# Fitting a nanobody to ribosomal protein cS23

One residue from the end of the target chain sat a phenylalanine, offering its aromatic ring to a binder. The target was small ribosomal subunit protein cS23 from Euglena stellata, and the binder was a 121-residue nanobody. Every structure and binding outcome here was computed, not measured.

Target sequence: MSSFILKFLWLEKSVAVGLDQKIGDRTTPVTEFFFWPQHDAWEEMKNFLEDKSWIDQSEVVILLNQITEVINYWQEKTELQKRDISHLTEKFPNVVFVGFD

Starting nanobody: EVQLVESGGRLVRTGGSLRLSCAASGRTLNDFLVGWFRQAPGKEREVVAAILWGQDYTWHADFVKGRFTISRDNAKNTVYLQMNSLKPEDTAVYYCAAVSIGTKDDPRKYWGQGTQVTVSS

Predicted complex (target, then binder):
Amino acid sequence: MSSFILKFLWLEKSVAVGLDQKIGDRTTPVTEFFFWPQHDAWEEMKNFLEDKSWIDQSEVVILLNQITEVINYWQEKTELQKRDISHLTEKFPNVVFVGFD
Amino acid sequence: EVQLVESGGRLVRTGGSLRLSCAASGRTLNDFLVGWFRQAPGKEREVVAAILWGQDYTWHADFVKGRFTISRDNAKNTVYLQMNSLKPEDTAVYYCAAVSIGTKDDPRKYWGQGTQVTVSS
């Protein structure tokens, strides 16, 4: 069985989201990264997900809500606070974070 | 693993130009987010620009927008920072860094040793 994993690039001036699909022990990206706020990452991911008839709509809602939560959290931080990514996995245990610190 | 080596830092006059290089060895940077950072004496390290190698996406900090450009050369496994219209406030040690964009099980983050850029009046 497969499952979807959200992956975020957590940066001082941007947060980006990508979607991976896990099939067994393999994880494969299904999207490129969509950047916020330079682009509307939420809308870009929504358009991708809705274009795929094989993705259940209830799962699309779950994924998009998670993206909203992460982007809102990212936006409320100062640039200095955004440098500390160590707590993100505890805050959002079901997604993957990548960053410089 | 990955080793990052910065080069190209030197003394330049205000208004001058300089290109920094960050050569990577060990692995290709295809699956990495790569960035340039700087740290002036007594200041905190700050991100200057970043490139998502596989997606050819670039990002520049507001304080350098229009003056600095990050780029890459796939054949040389190297990231560049072209610095134009340099100002004395650009004086800093410049570092490159790379972080894998893999799963959460891949914690690898790599930093270079830094290269000094000094901009004189």

Numbering ran sequentially along each chain, without an antibody scheme. The target's phenylalanine, F100, was surrounded by binder residues L33 in CDR1, F37 in the framework, and A97, V99 and K109 in CDR3. CDR2 covered a hydrophobic patch formed by target L9, F33 and F35. Each mutant was made from the reference, meaning the best design so far, and compared with it.

## The pocket around target F100

The first mutant carried L to M at position 33, where leucine had rested against target F100. It was predicted to be a poorer binder than the reference. Methionine touched target G99 as well as F100, while CDR3 contacts shifted: binder V99 lost target V98, and binder I101 lost target L9. Those losses may have outweighed the new contacts.

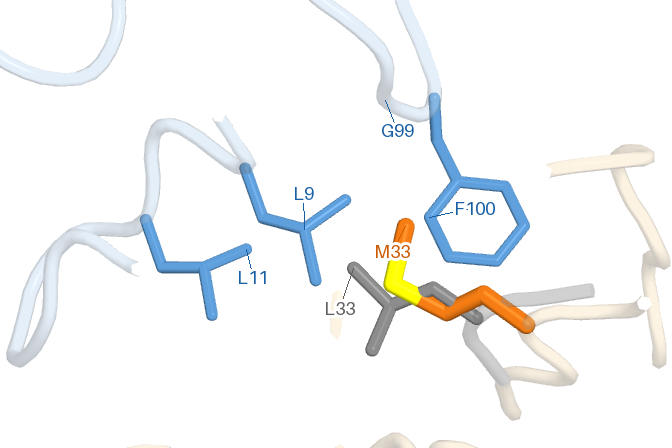
L to M at binder position 33, with the old side chain gray, the new one orange, and target L9, L11, G99 and F100 blue. Throughout, dashed lines are the polar contacts of just the one model drawn; the text goes by what most predictions agree on, which may be fewer bonds.

Next came A to W at position 97 with G to D at position 102, both in CDR3. Alanine had contacted target F100, and glycine had grazed target K7. With both replacements in place, predicted engagement was far worse, and no reliable binding pose emerged. Tryptophan may have overfilled the pocket, although neither change was tested alone.

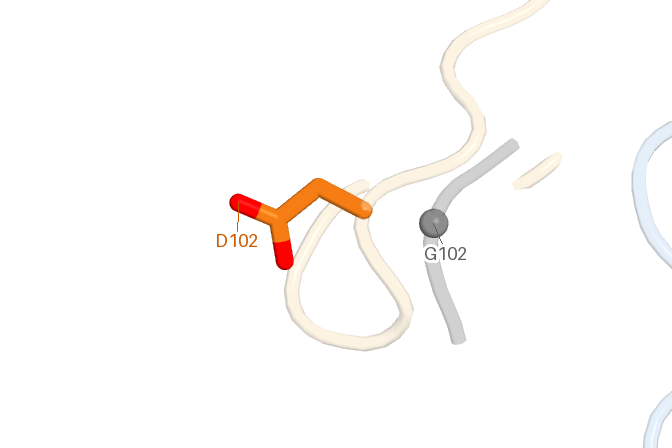
G to D at binder position 102, with no target residue near enough to draw.

Another mutant paired V to E at position 99 with I to T at position 101. Valine had touched target V98 and F100, while isoleucine had met target L9, F33 and V98 and made a backbone hydrogen bond to K7. The binding prediction was essentially unchanged. Glutamate hydrogen-bonded to the backbone of target G99, and threonine kept the K7 bond but lost L9. New polar contact may have offset lost hydrophobic packing, and neither replacement was kept.

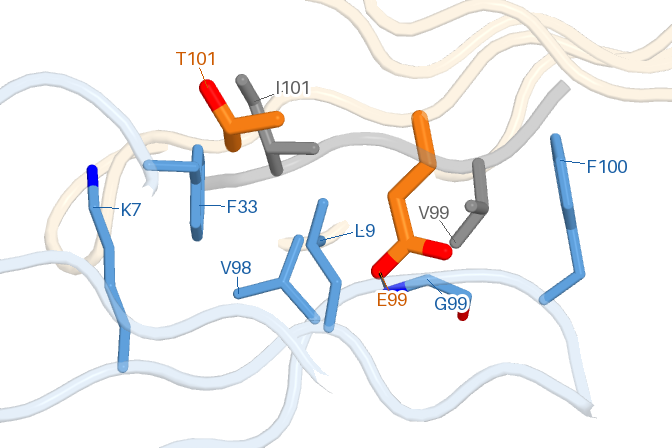
V to E at binder position 99 and I to T at 101, beside target K7, L9, F33 and V98 through F100.

## The rim and the CDR3 loop

Y to I at position 57, in CDR2, came with K to W at position 104, in CDR3. Tyrosine had leaned on target F35, whereas lysine had no consistent partner. The pair was predicted to make a poorer binder. Isoleucine still reached F35, and tryptophan only brushed target K22. Losing the pairing of two aromatic rings was one possible cause, inseparable here from the added tryptophan.

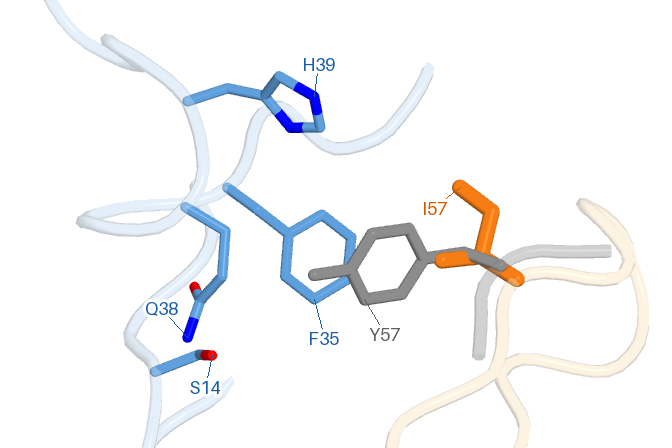
Y to I at binder position 57, near target S14, F35, Q38 and H39.

K to F at position 104 changed that unpartnered lysine alone. With it in place, the target was expected to be engaged about as well as by the reference, which stayed. The ring merely skimmed target T27, suggesting that it found little surface to bury.

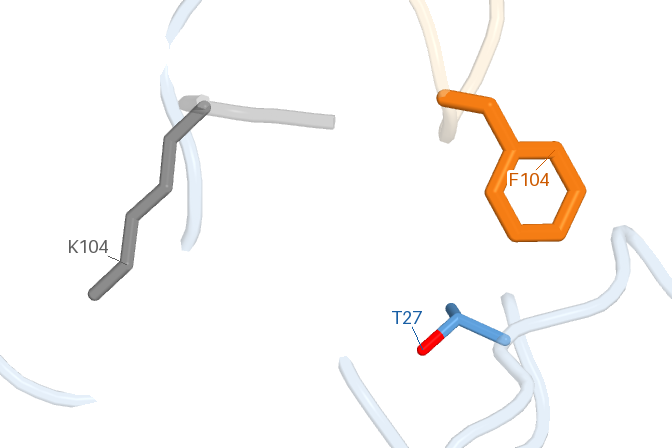
K to F at binder position 104 near target T27, with the old binder overlaid on the new pose.

V to L at position 99 was combined with K to D at position 104. Of the old residues, only valine had steady contacts, with target V98 and F100. Predicted binding weakened. Leucine added target G99 and aspartate found no partner, while binder A97 lost target F100 and binder I101 lost target L9. The bulkier branched side chain may have displaced its neighbors, though it was not tested separately.

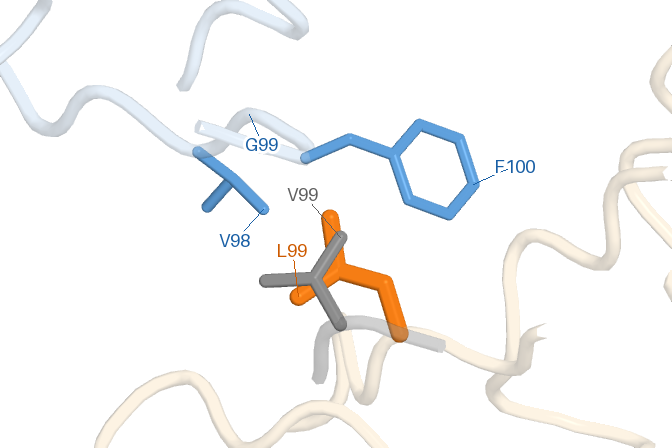
V to L at binder position 99, against target V98, G99 and F100.

## The target's C-terminus

The next mutant joined G to W at position 35, in CDR1, with K to Y at position 109. Glycine had lightly touched target F100, while lysine lay against that ring and hydrogen-bonded to the backbone of target D101. The prediction was a far poorer binder, with no dependable pose. Crowding of the pocket, loss of the lysine or both could have been responsible.

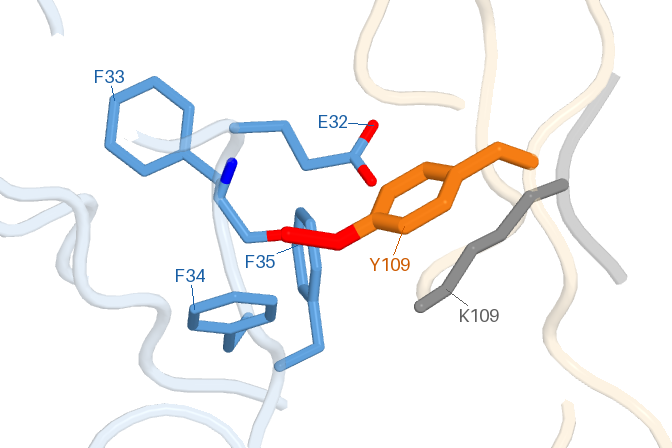
K to Y at binder position 109, with the old binder overlaid on the new pose near target E32, F33, F34 and F35.

K to R at position 109 altered the same contact with target F100 and D101. With arginine in place, modelled engagement was probably worse. Yet arginine hydrogen-bonded to the backbones of target G99, F100 and D101, so the contacts did not explain the result.

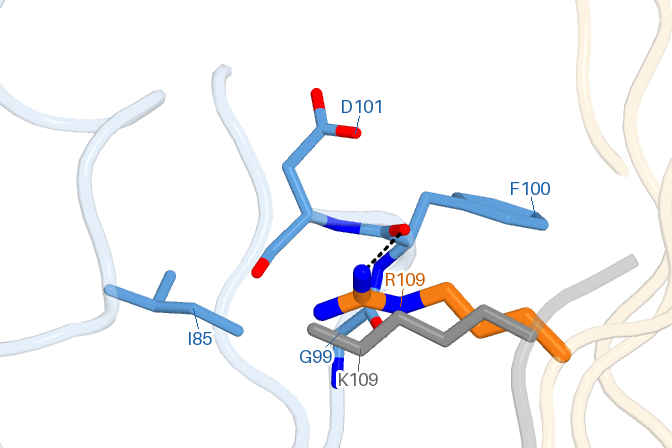
K to R at binder position 109, among target I85, G99, F100 and D101.

K to W at position 109 put an aromatic group where lysine had met the target's last two residues. Computed binding fell far below the reference, and the complex had no trustworthy pose. A slender, flexible cation plausibly suited this acidic chain end better than a rigid, uncharged ring system.

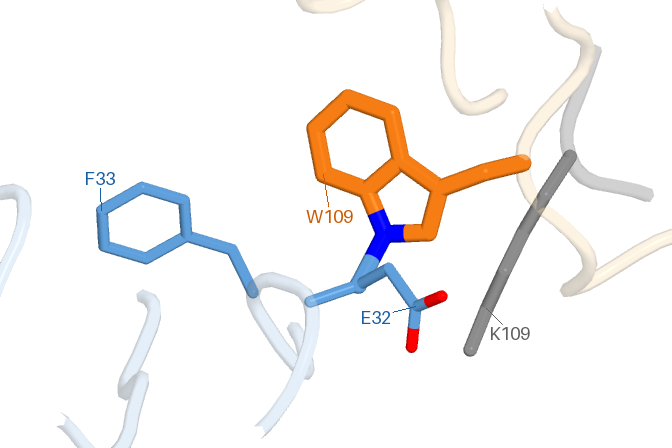
K to W at binder position 109, with the old binder superimposed on the new pose near target E32 and F33.

## The surface around target F33

Q to D at position 55 replaced a CDR2 glutamine that had nestled against target E32 and F33 and hydrogen-bonded to the F33 backbone. This was predicted to be a much poorer binder, and it could not be placed with confidence. The shorter aspartate, unable to donate a side-chain hydrogen bond, may also have been repelled by E32.

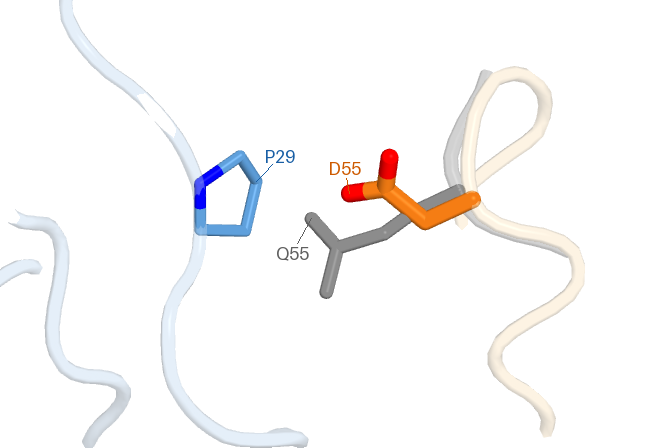
Q to D at binder position 55, with the old binder overlaid on the new pose near target P29.

I to V at position 101 shortened the side chain lying against target L9, F33 and V98. With valine in place, the target was predicted to be engaged better, and this mutant became the reference. Valine gave up V98 but retained L9, F33 and the backbone bond to target K7. Binder T103 gained contact with target T28 and P29, so one less carbon may have let the loop settle more comfortably.

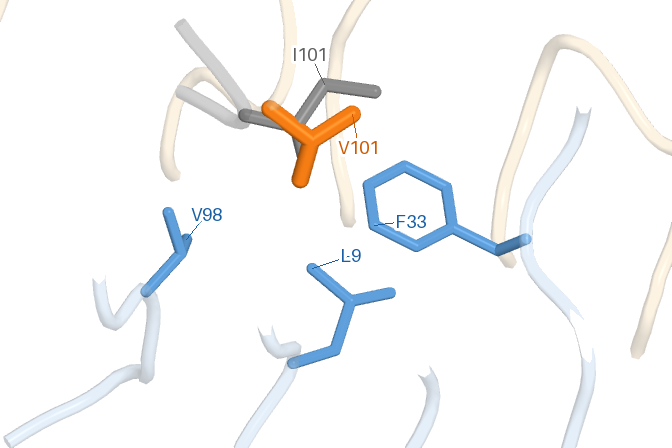
I to V at binder position 101, beside target L9, F33 and V98.

On that background, Q to M at position 55 again replaced the glutamine facing target E32 and F33. Predicted binding weakened sharply, leaving no credible pose. Since methionine was uncharged and similar in length to glutamine, the likeliest problem shared with aspartate was loss of the amide and its hydrogen bond.

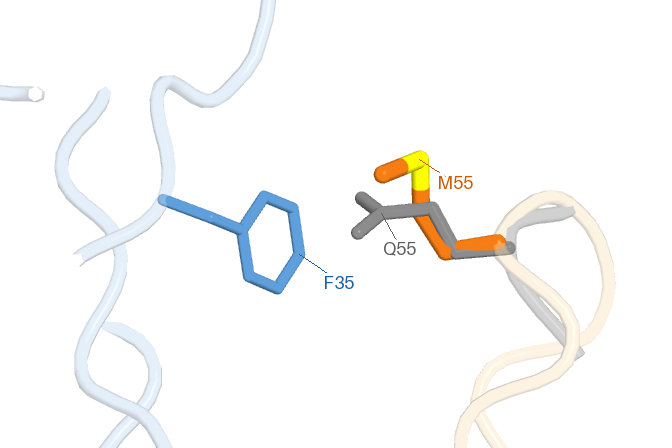
Q to M at binder position 55, with the old binder superimposed on the new pose near target F35.

## The target's strands and adjoining loops

P to H at position 107 changed a CDR3 proline with no lasting target contact. The result was predicted to be a better binder and became the reference, carrying V101 with it. Histidine lay against target K7 and V98, apparently extending the interface across the strands. Releasing proline's backbone constraint may also have helped.

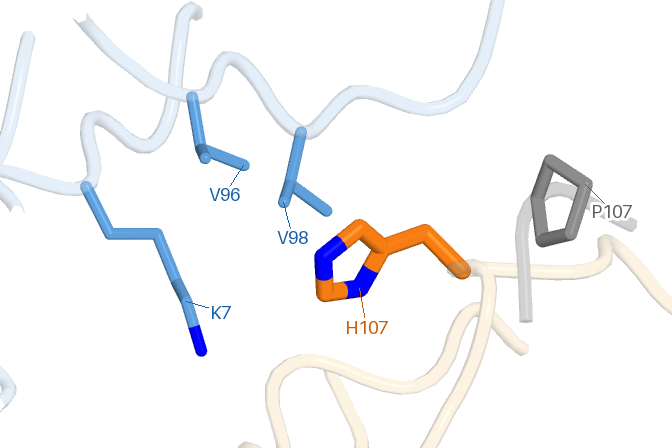
P to H at binder position 107, near target K7, V96 and V98.

K to D at position 104 then reversed the charge of the lysine that lacked a steady partner. With it in place, computed engagement matched the reference, and it was not retained. Aspartate also stayed clear of the target. Elsewhere, binder R45 gained a salt bridge to target D101 while binder D62 lost one to target K13, perhaps an even trade.

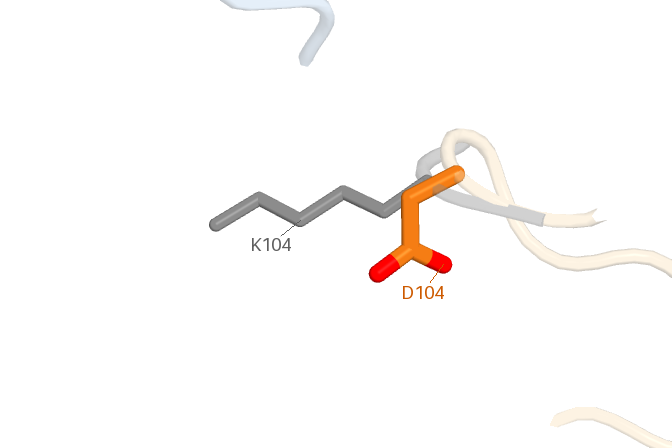
K to D at binder position 104, with no target residue close enough to show.

L to M at position 33 revisited the leucine beside target F100. This time the binding prediction was about unchanged, and leucine stayed. Methionine touched target L11 and F100 without the CDR3 losses seen earlier, suggesting that its effect depended on the surrounding residues.

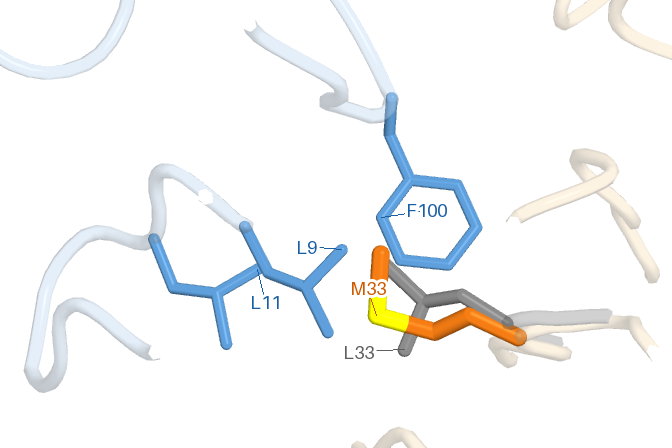
L to M at binder position 33, beside target L9, L11 and F100.

V to K at position 99 came with V to T at position 101. The former valine had touched target V98 and F100, and the latter target K7, L9 and F33. Together the replacements gave a better predicted binder, which became the reference. Both kept those partners, lysine added a hydrogen bond to the backbone of target G99, and binder T103 gained one to target D20. Lysine's long chain may have supplied both packing and a polar tip, but neither replacement could be credited alone.

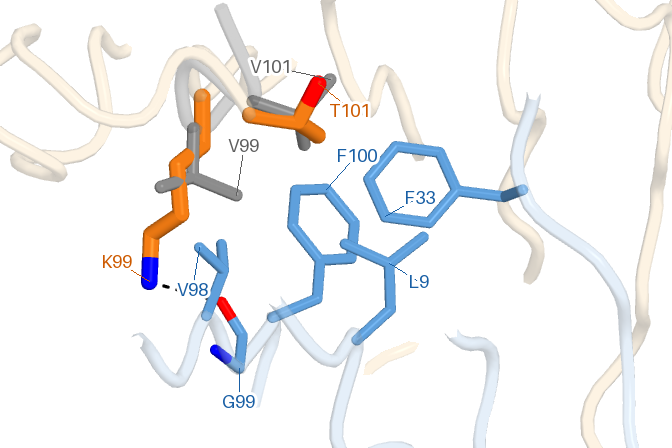
V to K at binder position 99 and V to T at 101, among target L9, F33, V98, G99 and F100.

## The whole interface

That mutant was the best overall, predicted to bind far better than the start, although its modelled interface was only moderately confident. It differed by V to K at position 99, I to T at position 101 and P to H at position 107.

Final nanobody: EVQLVESGGRLVRTGGSLRLSCAASGRTLNDFLVGWFRQAPGKEREVVAAILWGQDYTWHADFVKGRFTISRDNAKNTVYLQMNSLKPEDTAVYYCAAKSTGTKDDHRKYWGQGTQVTVSS

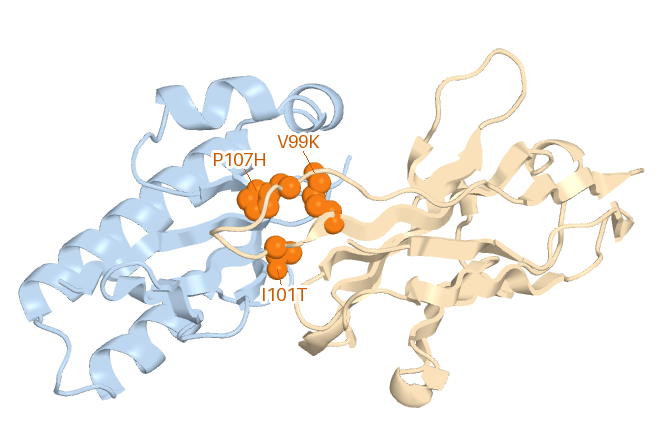
The final complex, with the target pale blue, the binder pale orange and side chains differing from the start shown as orange spheres.

The predictions favored a hydrophobic pocket for target F100, lined by binder L33, F37 and A50, along with binder L52 and Y57 over the patch of target L9, F33 and F35. They preferred glutamine at binder position 55 and lysine at 109, each combining packing with a hydrogen bond to the target backbone. Elsewhere in CDR3, they favored a small branched residue at 101, histidine at 107, and lysine at 99 when paired with threonine at 101.

Binder position 104 tolerated an aromatic ring or a reversed charge without predicted benefit. The changes to avoid were removing the amide at 55, putting an aromatic residue at 109 and, on the less certain evidence of paired replacements, placing tryptophan at the small pocket positions 35 and 97.